# Antibody Fv variants against an Acinetobacter DUF2237 protein

The target was a DUF2237 domain-containing protein from Acinetobacter, possibly a single domain of it: MSIHPDPNINRLNVLGEPLSSCCFDPITGYFRNGFCHTATTDLGQHTVCAQMTSEFLNYSQKVGNDLITPFPEAGFPGLKPGDFWCICVTRWVDAYQDGYAPPIKIQACHQAALSYVPLDVLMDYAV

The starting binder was an antibody Fv: VH: EVKLVESGGDLVKPGGSLKLSCAASGFTFSKYAMSWVRQTPDKRLEWVATIRNQKGKKYYPDSVKGRFTISRDNAKNTLYLQIDSLKSEDTAIYFCARLNYFTGMDYWGQGTSVTVSS VL: DIVMTQSPATLSVTPGDRVSLSCRASQTVLKNLHWYQQKSHESPRLLIKFASERDSGIPSRFSGSGSGSDFTLSINSVEPEDVGVYYCQNGVTSPITFGGGTKLEIK

In silico complex, binder last:
């Protein structure tokens, strides 16, 4: 079972710079290495380093993406406001459309997120 | 049925001003980002403004920044483009377009013609 | 600014031909690339979004491929109604930019 990023996918952020870490406590990322790295096996495209807000967490739970409840079998600790986490880019996009998009750590968002959301939109949410 | 209808295009002199309107129907206007795109006489397409559905953010290329102002009235389902300090290179057909989320322009109006001439 | 370069400028074909239209970006646009068709005296119409996804109501003879900086719009059997100009569009960053267009005409 592969647990590391795909060597055919770059490790650049949305600014074209080396991808910065998102968070190590809680340790995040599709590969649980603290980075929003991705691979062809990452079907969810966990490329957006988002800072959790109460609004986003509650919205996410309501729409079937429960980020609050721990799921230890998948290494998911449950999140609270203020935590940073690599979330699915399409979940961020849906939240944006509904008015609940959380802020993001721009340097820690993988360049692949730009296939779904333009840089200028991400910059408007940068913390 | 999604429908976008532009109006307000005219013949104007250099240095003049115009306000274009785009009446929207058939969808929840406030949910969508909207853009203006112009087509110059040589058939090239040039994006000139976007207004987002969230935070009201407005974006312009350098070629029109400071002269063009996009705005929207969600209560009237209307998009606007104020065009000031008009130059001959602003001569074009101006289209209103709805964005599919952020970037794909999935519906376009029929356009309104702006001619800048002495 | 991301420059979008389309080739050829004009493509003359016979109905039933398979054709390919090229779009090249000066920087990566990943898959955030859209194709439009504009028929004579009409507005542009979205054909392909995100490099390869047909928009609603677009015939299956149209397809898109590519990622990064090199993209292709294919029509696997050209029909007379396909006459028009085809534009590609960068969707990855401001400014939004379009290619110069490829005019498709019937011989």
């Amino acid at each position: 079972m592969s647990i590391h990023p795909d060597p055919n996918i770059n490790r650049l952020n949305v600014l074209g710079e080396p991808l910065s870490s998102c968070c190590f406590d809680p340790i995040t990322g599709y590969f649980r290495n603290g980075f929003c790295h991705t691979a062809t096996t990452d079907l969810g495209q966990h490329t957006v380093c988002a800072q959790m807000t109460s609004e986003f967490l509650n919205y996410s739970q309501k729409v079937g993406n429960d980020l609050i409840t721990p799921f230890p079998e998948a290494g998911f600790p449950g999140l609270k406001p203020g935590d940073f986490w690599c979330i699915c880019v399409t979940r961020w996009v849906d939240a944006y459309q509904d008015g609940y998009a959380p802020p993001i750590k721009i340097q820690a968002c993988h360049q692949a997120a730009l296939s779904y959301v333009p840089l200028d939109v991400l910059m408007d949410y940068a913390v | 049925e999604v429908k976008l209808v532009e109006s307000g295009g005219d013949l104007v002199k250099p240095g003049g001003s115009l306000k274009l309107s785009c009446a929207a129907s058939g969808f929840t206007f406030s949910k969508y980002a909207m853009s203006w795109v112009r087509q110059t006489p040589d058939k090239r397409l040039e994006w000139v403004a976007t207004i987002r559905n969230q935070k009201g953010k407005k974006y312009y290329p350098d070629s029109v920044k400071g002269r063009f102002t996009i705005s929207r009235d969600n209560a009237k389902n209307t998009l606007y483009l104020q065009i000031d300090s008009l130059k001959s290179e602003d001569t074009a057909i101006y289209f209103c377009a709805r964005l599919n989320y952020f970037t794909g322009m999935d519906y376009w109006g029929q356009g309104t013609s702006v001619t800048v001439s002495s | 600014d991301i420059v979008m370069t389309q080739s050829p400028a004009t493509l003359s074909v016979t109905p039933g031909d398979r054709v390919s239209l090229s779009c090249r970006a000066s920087q990566t646009v990943l898959k955030n690339l859209h194709w439009y068709q504009q028929k004579s005296h009409e507005s542009p119409r979205l054909l392909i979004k995100f490099a390869s996804e047909r928009d609603s109501g677009i015939p299956s003879r149209f397809s898109g491929s590519g990622s990064g900086s090199d993209f292709t719009l294919s029509i696997n059997s050209v029909e007379p109604e396909d006459v028009g100009v085809y534009y590609c569009q960068n969707g990855v960053t401001s400014p939004i930019t379009f290619g110069g267009g490829t005019k498709l005409e019937i011989k």

The site comprised helical surfaces around target Val93–Asp98, Leu114–Tyr116 and Asp120–Tyr125, plus the loop residues Val117 and Pro118. Binder residues are labelled heavy or light and numbered sequentially along each chain, not by an antibody scheme; all other residues are the target's. Nothing was measured in the lab, and every structure and effect below is a computed prediction. Each mutant was made from the current lead, initially the starting Fv, and compared with it.

## The Ser115 and Asp124 edges

The first mutant carried light Phe50Tyr in CDR-L2, where the phenylalanine grazed Ser115. The change was predicted to be neutral and was not kept. The tyrosine only brushed Ser115 and Tyr116, so its added hydroxyl apparently found little to do.

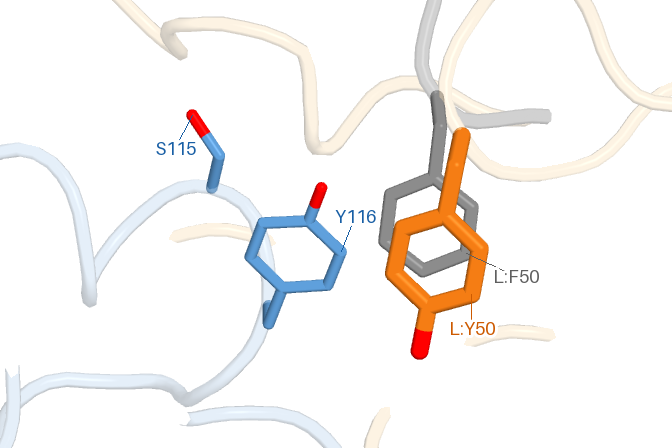
Light Phe50Tyr beside target Ser115 and Tyr116, with the old side chain in gray, the new one in orange and target residues in blue. In every panel, a dashed line is a polar contact in that particular model; the text counts only contacts that most of the models share.

The second combined heavy Lys55Gly/Gly56Asp in CDR-H2 with light Asn32Ser in CDR-L1. Heavy Lys55 hydrogen-bonded to the Asp124 backbone and lay against Tyr125, while heavy Gly56 had no stable contact. Light Asn32 bonded to the Leu114 backbone and packed against Ser115. Predicted affinity decreased sharply, and the complex could not be modelled reliably. Shortening polar side chains at both edges while adding negative charge near an acidic helix may explain this, although the contributions could not be separated.

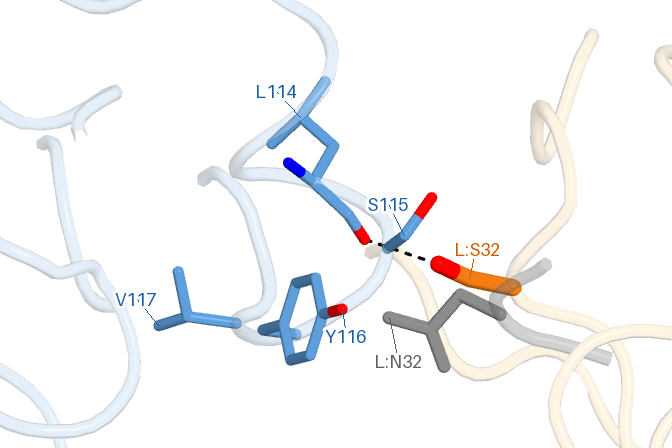
Light Asn32Ser with target Leu114, Ser115, Tyr116 and Val117.

Heavy Tyr59Asp replaced a CDR-H2 tyrosine that rested on Asp120 and hydrogen-bonded to Asp124. It was predicted to be tolerated, and the lead was unchanged. The aspartate made no lasting contact, and a few interactions elsewhere were lost, including the bond from light Asn32 to Leu114. However, heavy Lys55 now packed against Asp124 and heavy Tyr101 bonded to Asp94, which may have compensated.

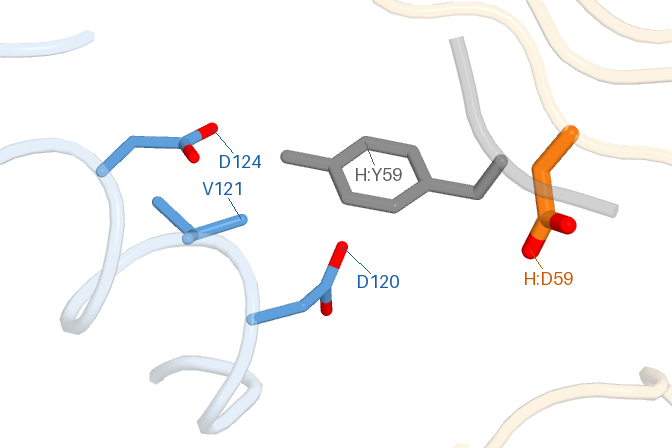
Heavy Tyr59Asp with target Asp120, Val121 and Asp124.

## The light-chain loops and the polar heavy-chain rim

Light Val29Leu/Val92Thr altered CDR-L1 and CDR-L3. Light Val29 had no stable target contact, whereas light Val92 packed against Leu114 and shared a backbone hydrogen bond with Leu119. The pair gave a predicted gain and became the current lead. Neither new residue held a contact with the target. Heavy Tyr59 switched its hydrogen bond from Asp124 to Asp120, heavy Tyr101 bonded to Asp94 and heavy Lys55 packed against Asp124, while light Leu30 left Leu114 and heavy Thr103 left Pro118. The benefit may have come from a shift in how the Fv sat, and could not be assigned to either change.

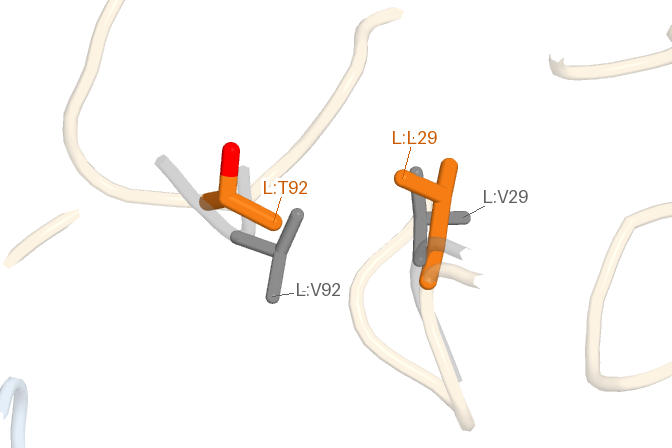
Light Val92Thr and Val29Leu, with the old binder laid onto the new pose and no target residue close enough to draw.

The next mutant was heavy Tyr32Thr/Arg52Lys/Tyr59Val. Heavy Tyr32 in CDR-H1 lightly touched Gln97, and heavy Tyr59 bonded to Asp120. Heavy Arg52, which began in a salt bridge with Asp120, now only skimmed Tyr96, Pro118 and Val121. The combination was predicted to be highly damaging and yielded no dependable binding mode. Lysine keeps arginine's charge but lacks its flat, multiply hydrogen-bonding tip, and losing that along with two aromatic rings may have left the heavy-chain surface poorly fitted.

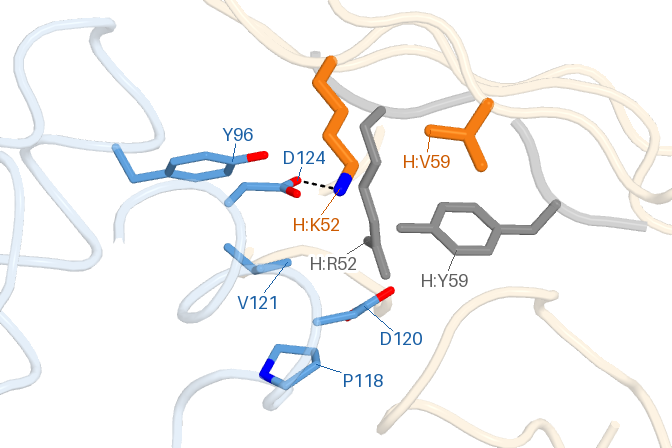
Heavy Arg52Lys and Tyr59Val with target Tyr96, Pro118, Asp120, Val121 and Asp124.

Light Asp55Glu lengthened a CDR-L2 side chain that made no regular contact with the target. It was predicted to be harmless but was not adopted. The glutamate also stayed clear of the target, as might be expected of a conservative change outside the interface.

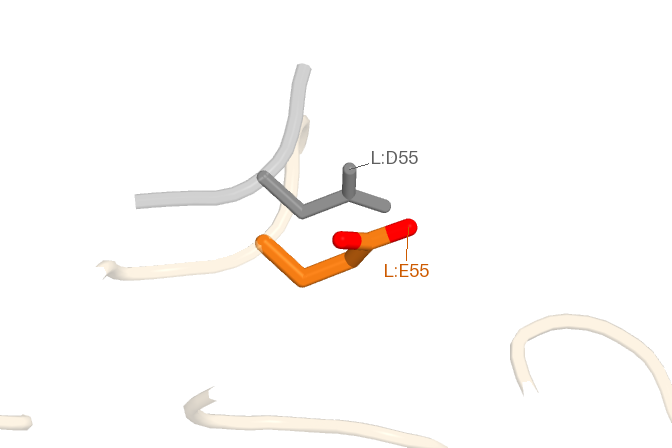
Light Asp55Glu, with no target residue near enough to be shown.

Heavy Lys31Tyr/Asn53Glu changed residues in CDR-H1 and CDR-H2. Heavy Lys31 formed a salt bridge with Asp98 and a backbone hydrogen bond with Gln97, and heavy Asn53 made glancing contact with Tyr96 and Gln97. A large predicted loss followed, with no trustworthy placement of the Fv. Together the changes removed a positive charge and added a negative one near Asp98, plausibly turning attraction into repulsion.

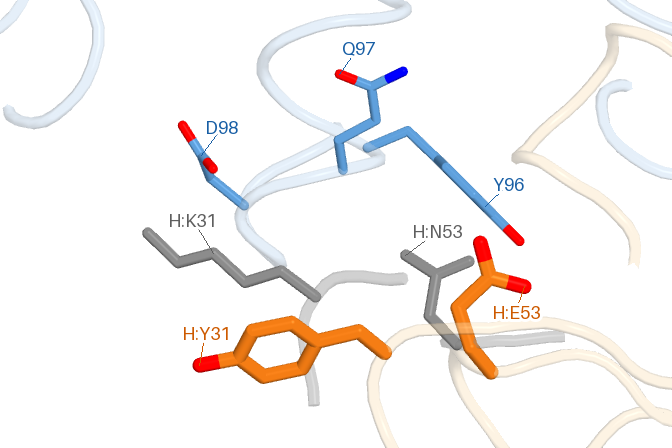
Heavy Asn53Glu and Lys31Tyr with target Tyr96, Gln97 and Asp98.

Light Pro95Leu replaced a CDR-L3 proline with no persistent target contact. It was predicted to be beneficial and was carried into the lead. The leucine made no such contact either, but light Leu30 regained Leu114, and light Asn32 recovered its bond to the Leu114 backbone and its packing against Ser115. Light Thr93 lost contact with Pro118. Removing the proline's backbone constraint may have let CDR-L3 relax and the neighbouring CDR-L1 settle against the target.

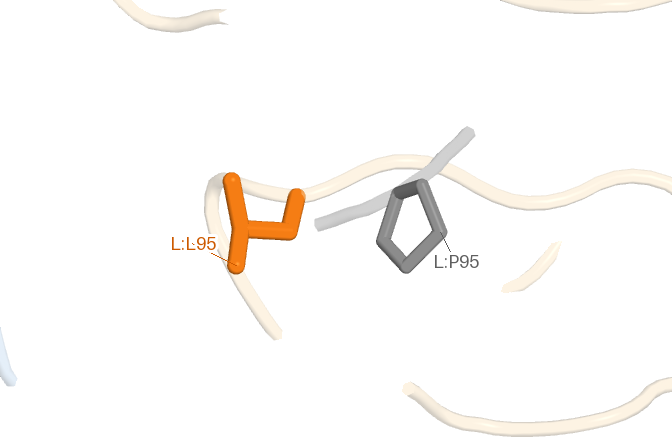
Light Pro95Leu, with no target residue within drawing range.

## The hydrophobic centre and its border

Heavy Lys55Met/Phe102Ala was combined with light Leu30Thr. Heavy Phe102 in CDR-H3 sat among Val93, Tyr96, Val117, Pro118 and Val121. Heavy Lys55 lay along Asp124 and Tyr125, and light Leu30 covered Leu114 and Ser115. This mutant was predicted to be strongly deleterious, and its position on the target was uncertain. Alanine probably left the hydrophobic centre unfilled, but the mutant also lost a charge at one edge and nonpolar surface at the other.

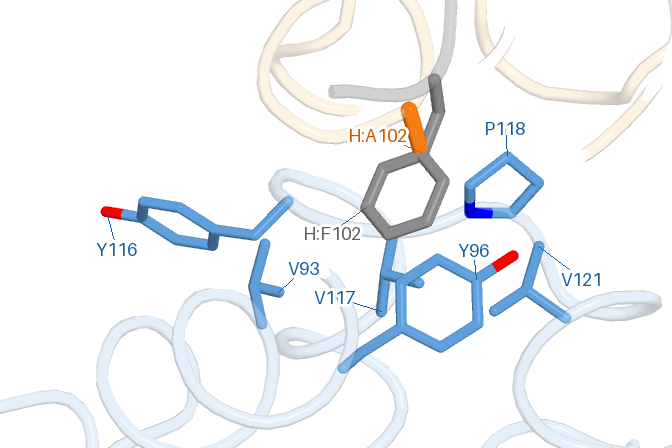
Heavy Phe102Ala with target Val93, Tyr96, Val117, Pro118 and Val121.

Heavy Arg52Gln was paired with light Thr92Val, a return to the starting residue. The arginine lay in loose contact with Tyr96, Pro118 and Val121, and the threonine just reached Pro118. Predicted affinity fell steeply. The glutamine hydrogen-bonded to Tyr96 and the valine grazed Leu114 and Pro118, while heavy Lys31 lost its backbone bond to Gln97. These small differences did not account for so large a drop. Losing positive charge near Asp120 and Asp124 was a possible cause, although neither change was tested alone.

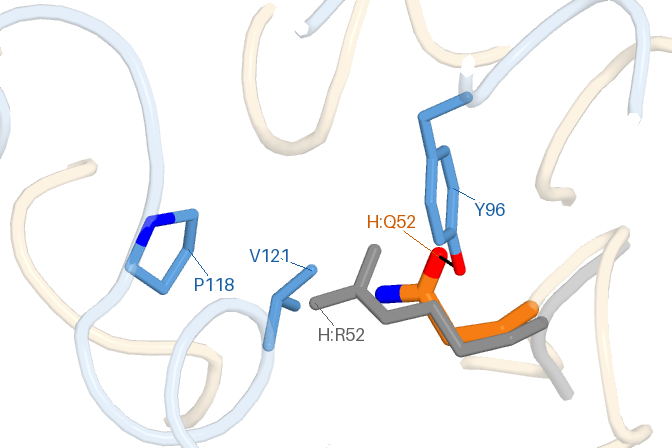
Heavy Arg52Gln with target Tyr96, Pro118 and Val121.

In heavy Gln54Trp/Tyr59Asn, the original glutamine packed against Tyr96 and bonded to its backbone, and the tyrosine did both with Asp120. The pair was predicted to be harmful. The tryptophan spread from Tyr96 to Gly99 and bonded to the backbones of Tyr96 and Gln97, but the asparagine scarcely reached Asp120, and heavy Lys55 no longer packed against Asp124. Since aspartate had been tolerated at heavy position 59 in an earlier background, the bulky ring on this polar rim may have contributed despite its wider contact.

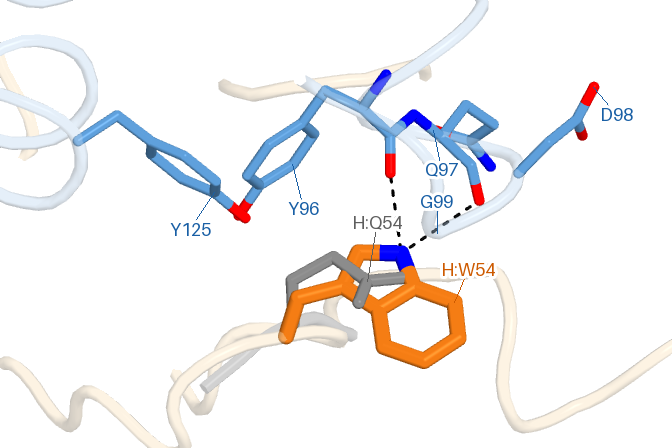
Heavy Gln54Trp with target Tyr96, Gln97, Asp98, Gly99 and Tyr125.

Heavy Phe102Leu altered only the residue nestled among Val93, Tyr96, Val117, Pro118 and Val121. The result was a predicted loss. Leucine retained Tyr96 and Pro118 but lost the valines, and the bonds from heavy Lys31 to Gln97 and heavy Tyr101 to Asp94 disappeared. New contacts from heavy Thr103 to Pro118, light Lys31 to Ser115 and light Phe50 to Tyr116 did not make up for this. The patch appeared to need the size and flat shape of a ring as well as hydrophobicity.

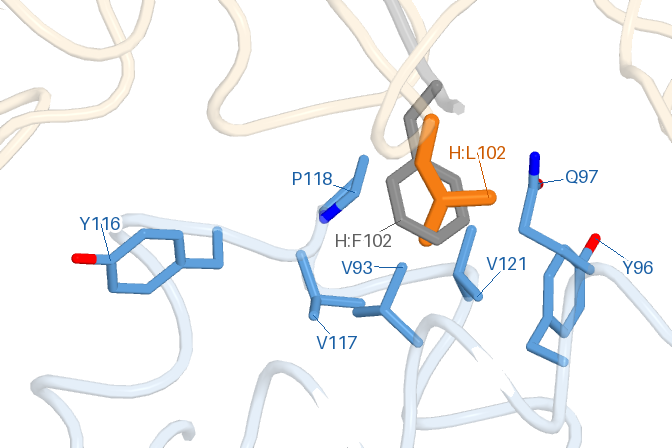
Heavy Phe102Leu with target Val93, Tyr96, Val117, Pro118 and Val121.

## Around Leu114 and Ser115

Light Lys31Tyr replaced a CDR-L1 lysine that packed against Ser115. Predicted affinity decreased. The tyrosine formed no consistent contact, suggesting that a rigid ring could not follow this edge as the flexible lysine had.

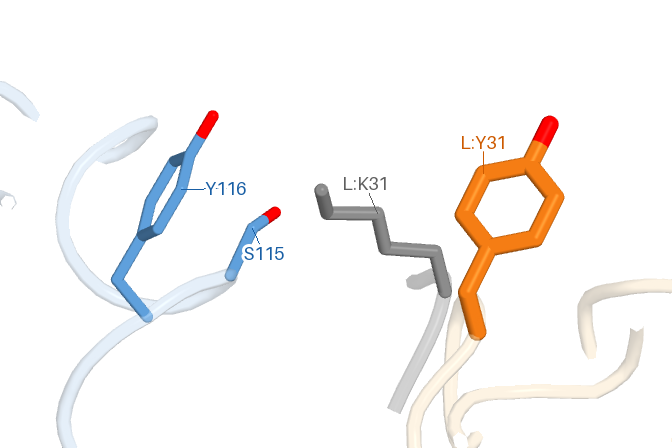
Light Lys31Tyr with target Ser115 and Tyr116.

Heavy Gly104Met in CDR-H3 was combined with light Asp55Glu/Thr92Tyr. Neither heavy Gly104 nor light Asp55 had a stable target contact, and light Thr92 only brushed Pro118. The mutant was predicted to be advantageous and became the lead. The new tyrosine packed against Leu114, while the methionine and glutamate stayed off the target. Heavy Tyr32 gained packing against Gln97, heavy Tyr101 reached Thr90, and heavy Lys57 formed a salt bridge with Asp120. The heavy Lys31–Gln97 and heavy Tyr101–Asp94 bonds were lost, as was heavy Lys55's packing against Asp124. Light Asp55Glu had been neutral alone, so better coverage of Leu114 or a reshaped CDR-H3 seemed likelier explanations, though neither was isolated.

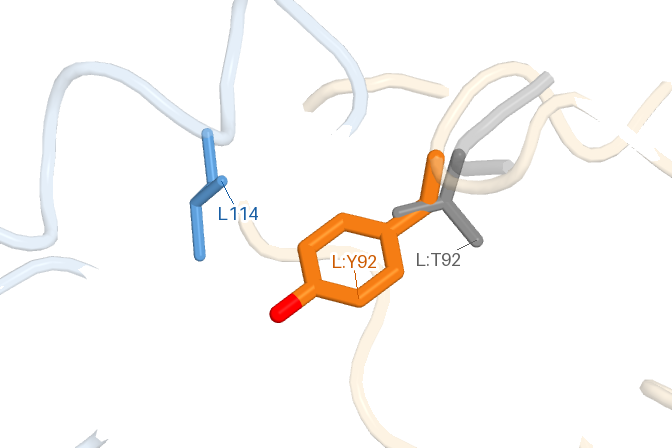
Light Thr92Tyr with target Leu114.

## The resulting interface

This last mutant was the best overall, with a confidently modelled interface and a large predicted gain over the starting Fv. Relative to the start it carried heavy Gly104Met and light Val29Leu/Asp55Glu/Val92Tyr/Pro95Leu.

Its sequence was: VH: EVKLVESGGDLVKPGGSLKLSCAASGFTFSKYAMSWVRQTPDKRLEWVATIRNQKGKKYYPDSVKGRFTISRDNAKNTLYLQIDSLKSEDTAIYFCARLNYFTMMDYWGQGTSVTVSS VL: DIVMTQSPATLSVTPGDRVSLSCRASQTLLKNLHWYQQKSHESPRLLIKFASERESGIPSRFSGSGSGSDFTLSINSVEPEDVGVYYCQNGYTSLITFGGGTKLEIK

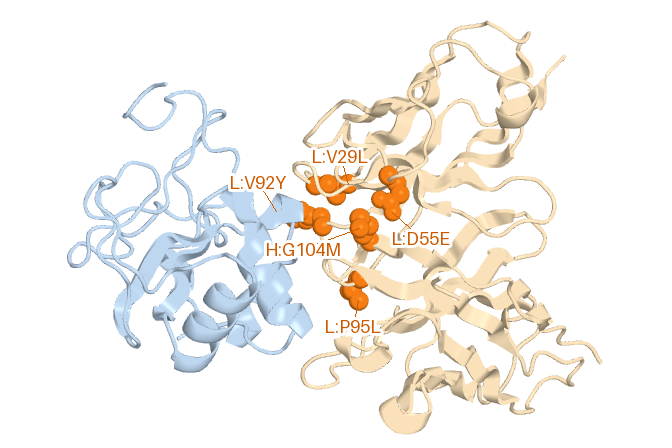
The whole final complex, with the target in pale blue, the binder in pale orange and side chains that differ from the start as orange spheres.

The predictions favored an aromatic ring, heavy Phe102, in the patch formed by Val93, Tyr96, Val117, Pro118 and Val121, with heavy Tyr101 alongside on Thr90, Val93 and Tyr116. Around this centre they favored positive side chains facing the target's acids: heavy Lys31 at Asp98, heavy Arg52 at Asp124, and heavy Lys57 at both Asp120 and Asp124. Heavy Gln54 and Lys55 supplied hydrogen bonds to the target backbone. At Leu114 and Ser115, the preferred arrangement combined nonpolar cover from light Leu30 and Tyr92 with hydrogen bonds from light Lys31 and Asn32. Leucine in place of light Pro95 was predicted to help without direct contact.

The predictions disfavored a smaller side chain at heavy position 102 and tyrosine at light position 31. They also argued against replacing heavy Lys31, Arg52 or Lys55, or placing tryptophan at heavy position 54, although that evidence came only from combined changes.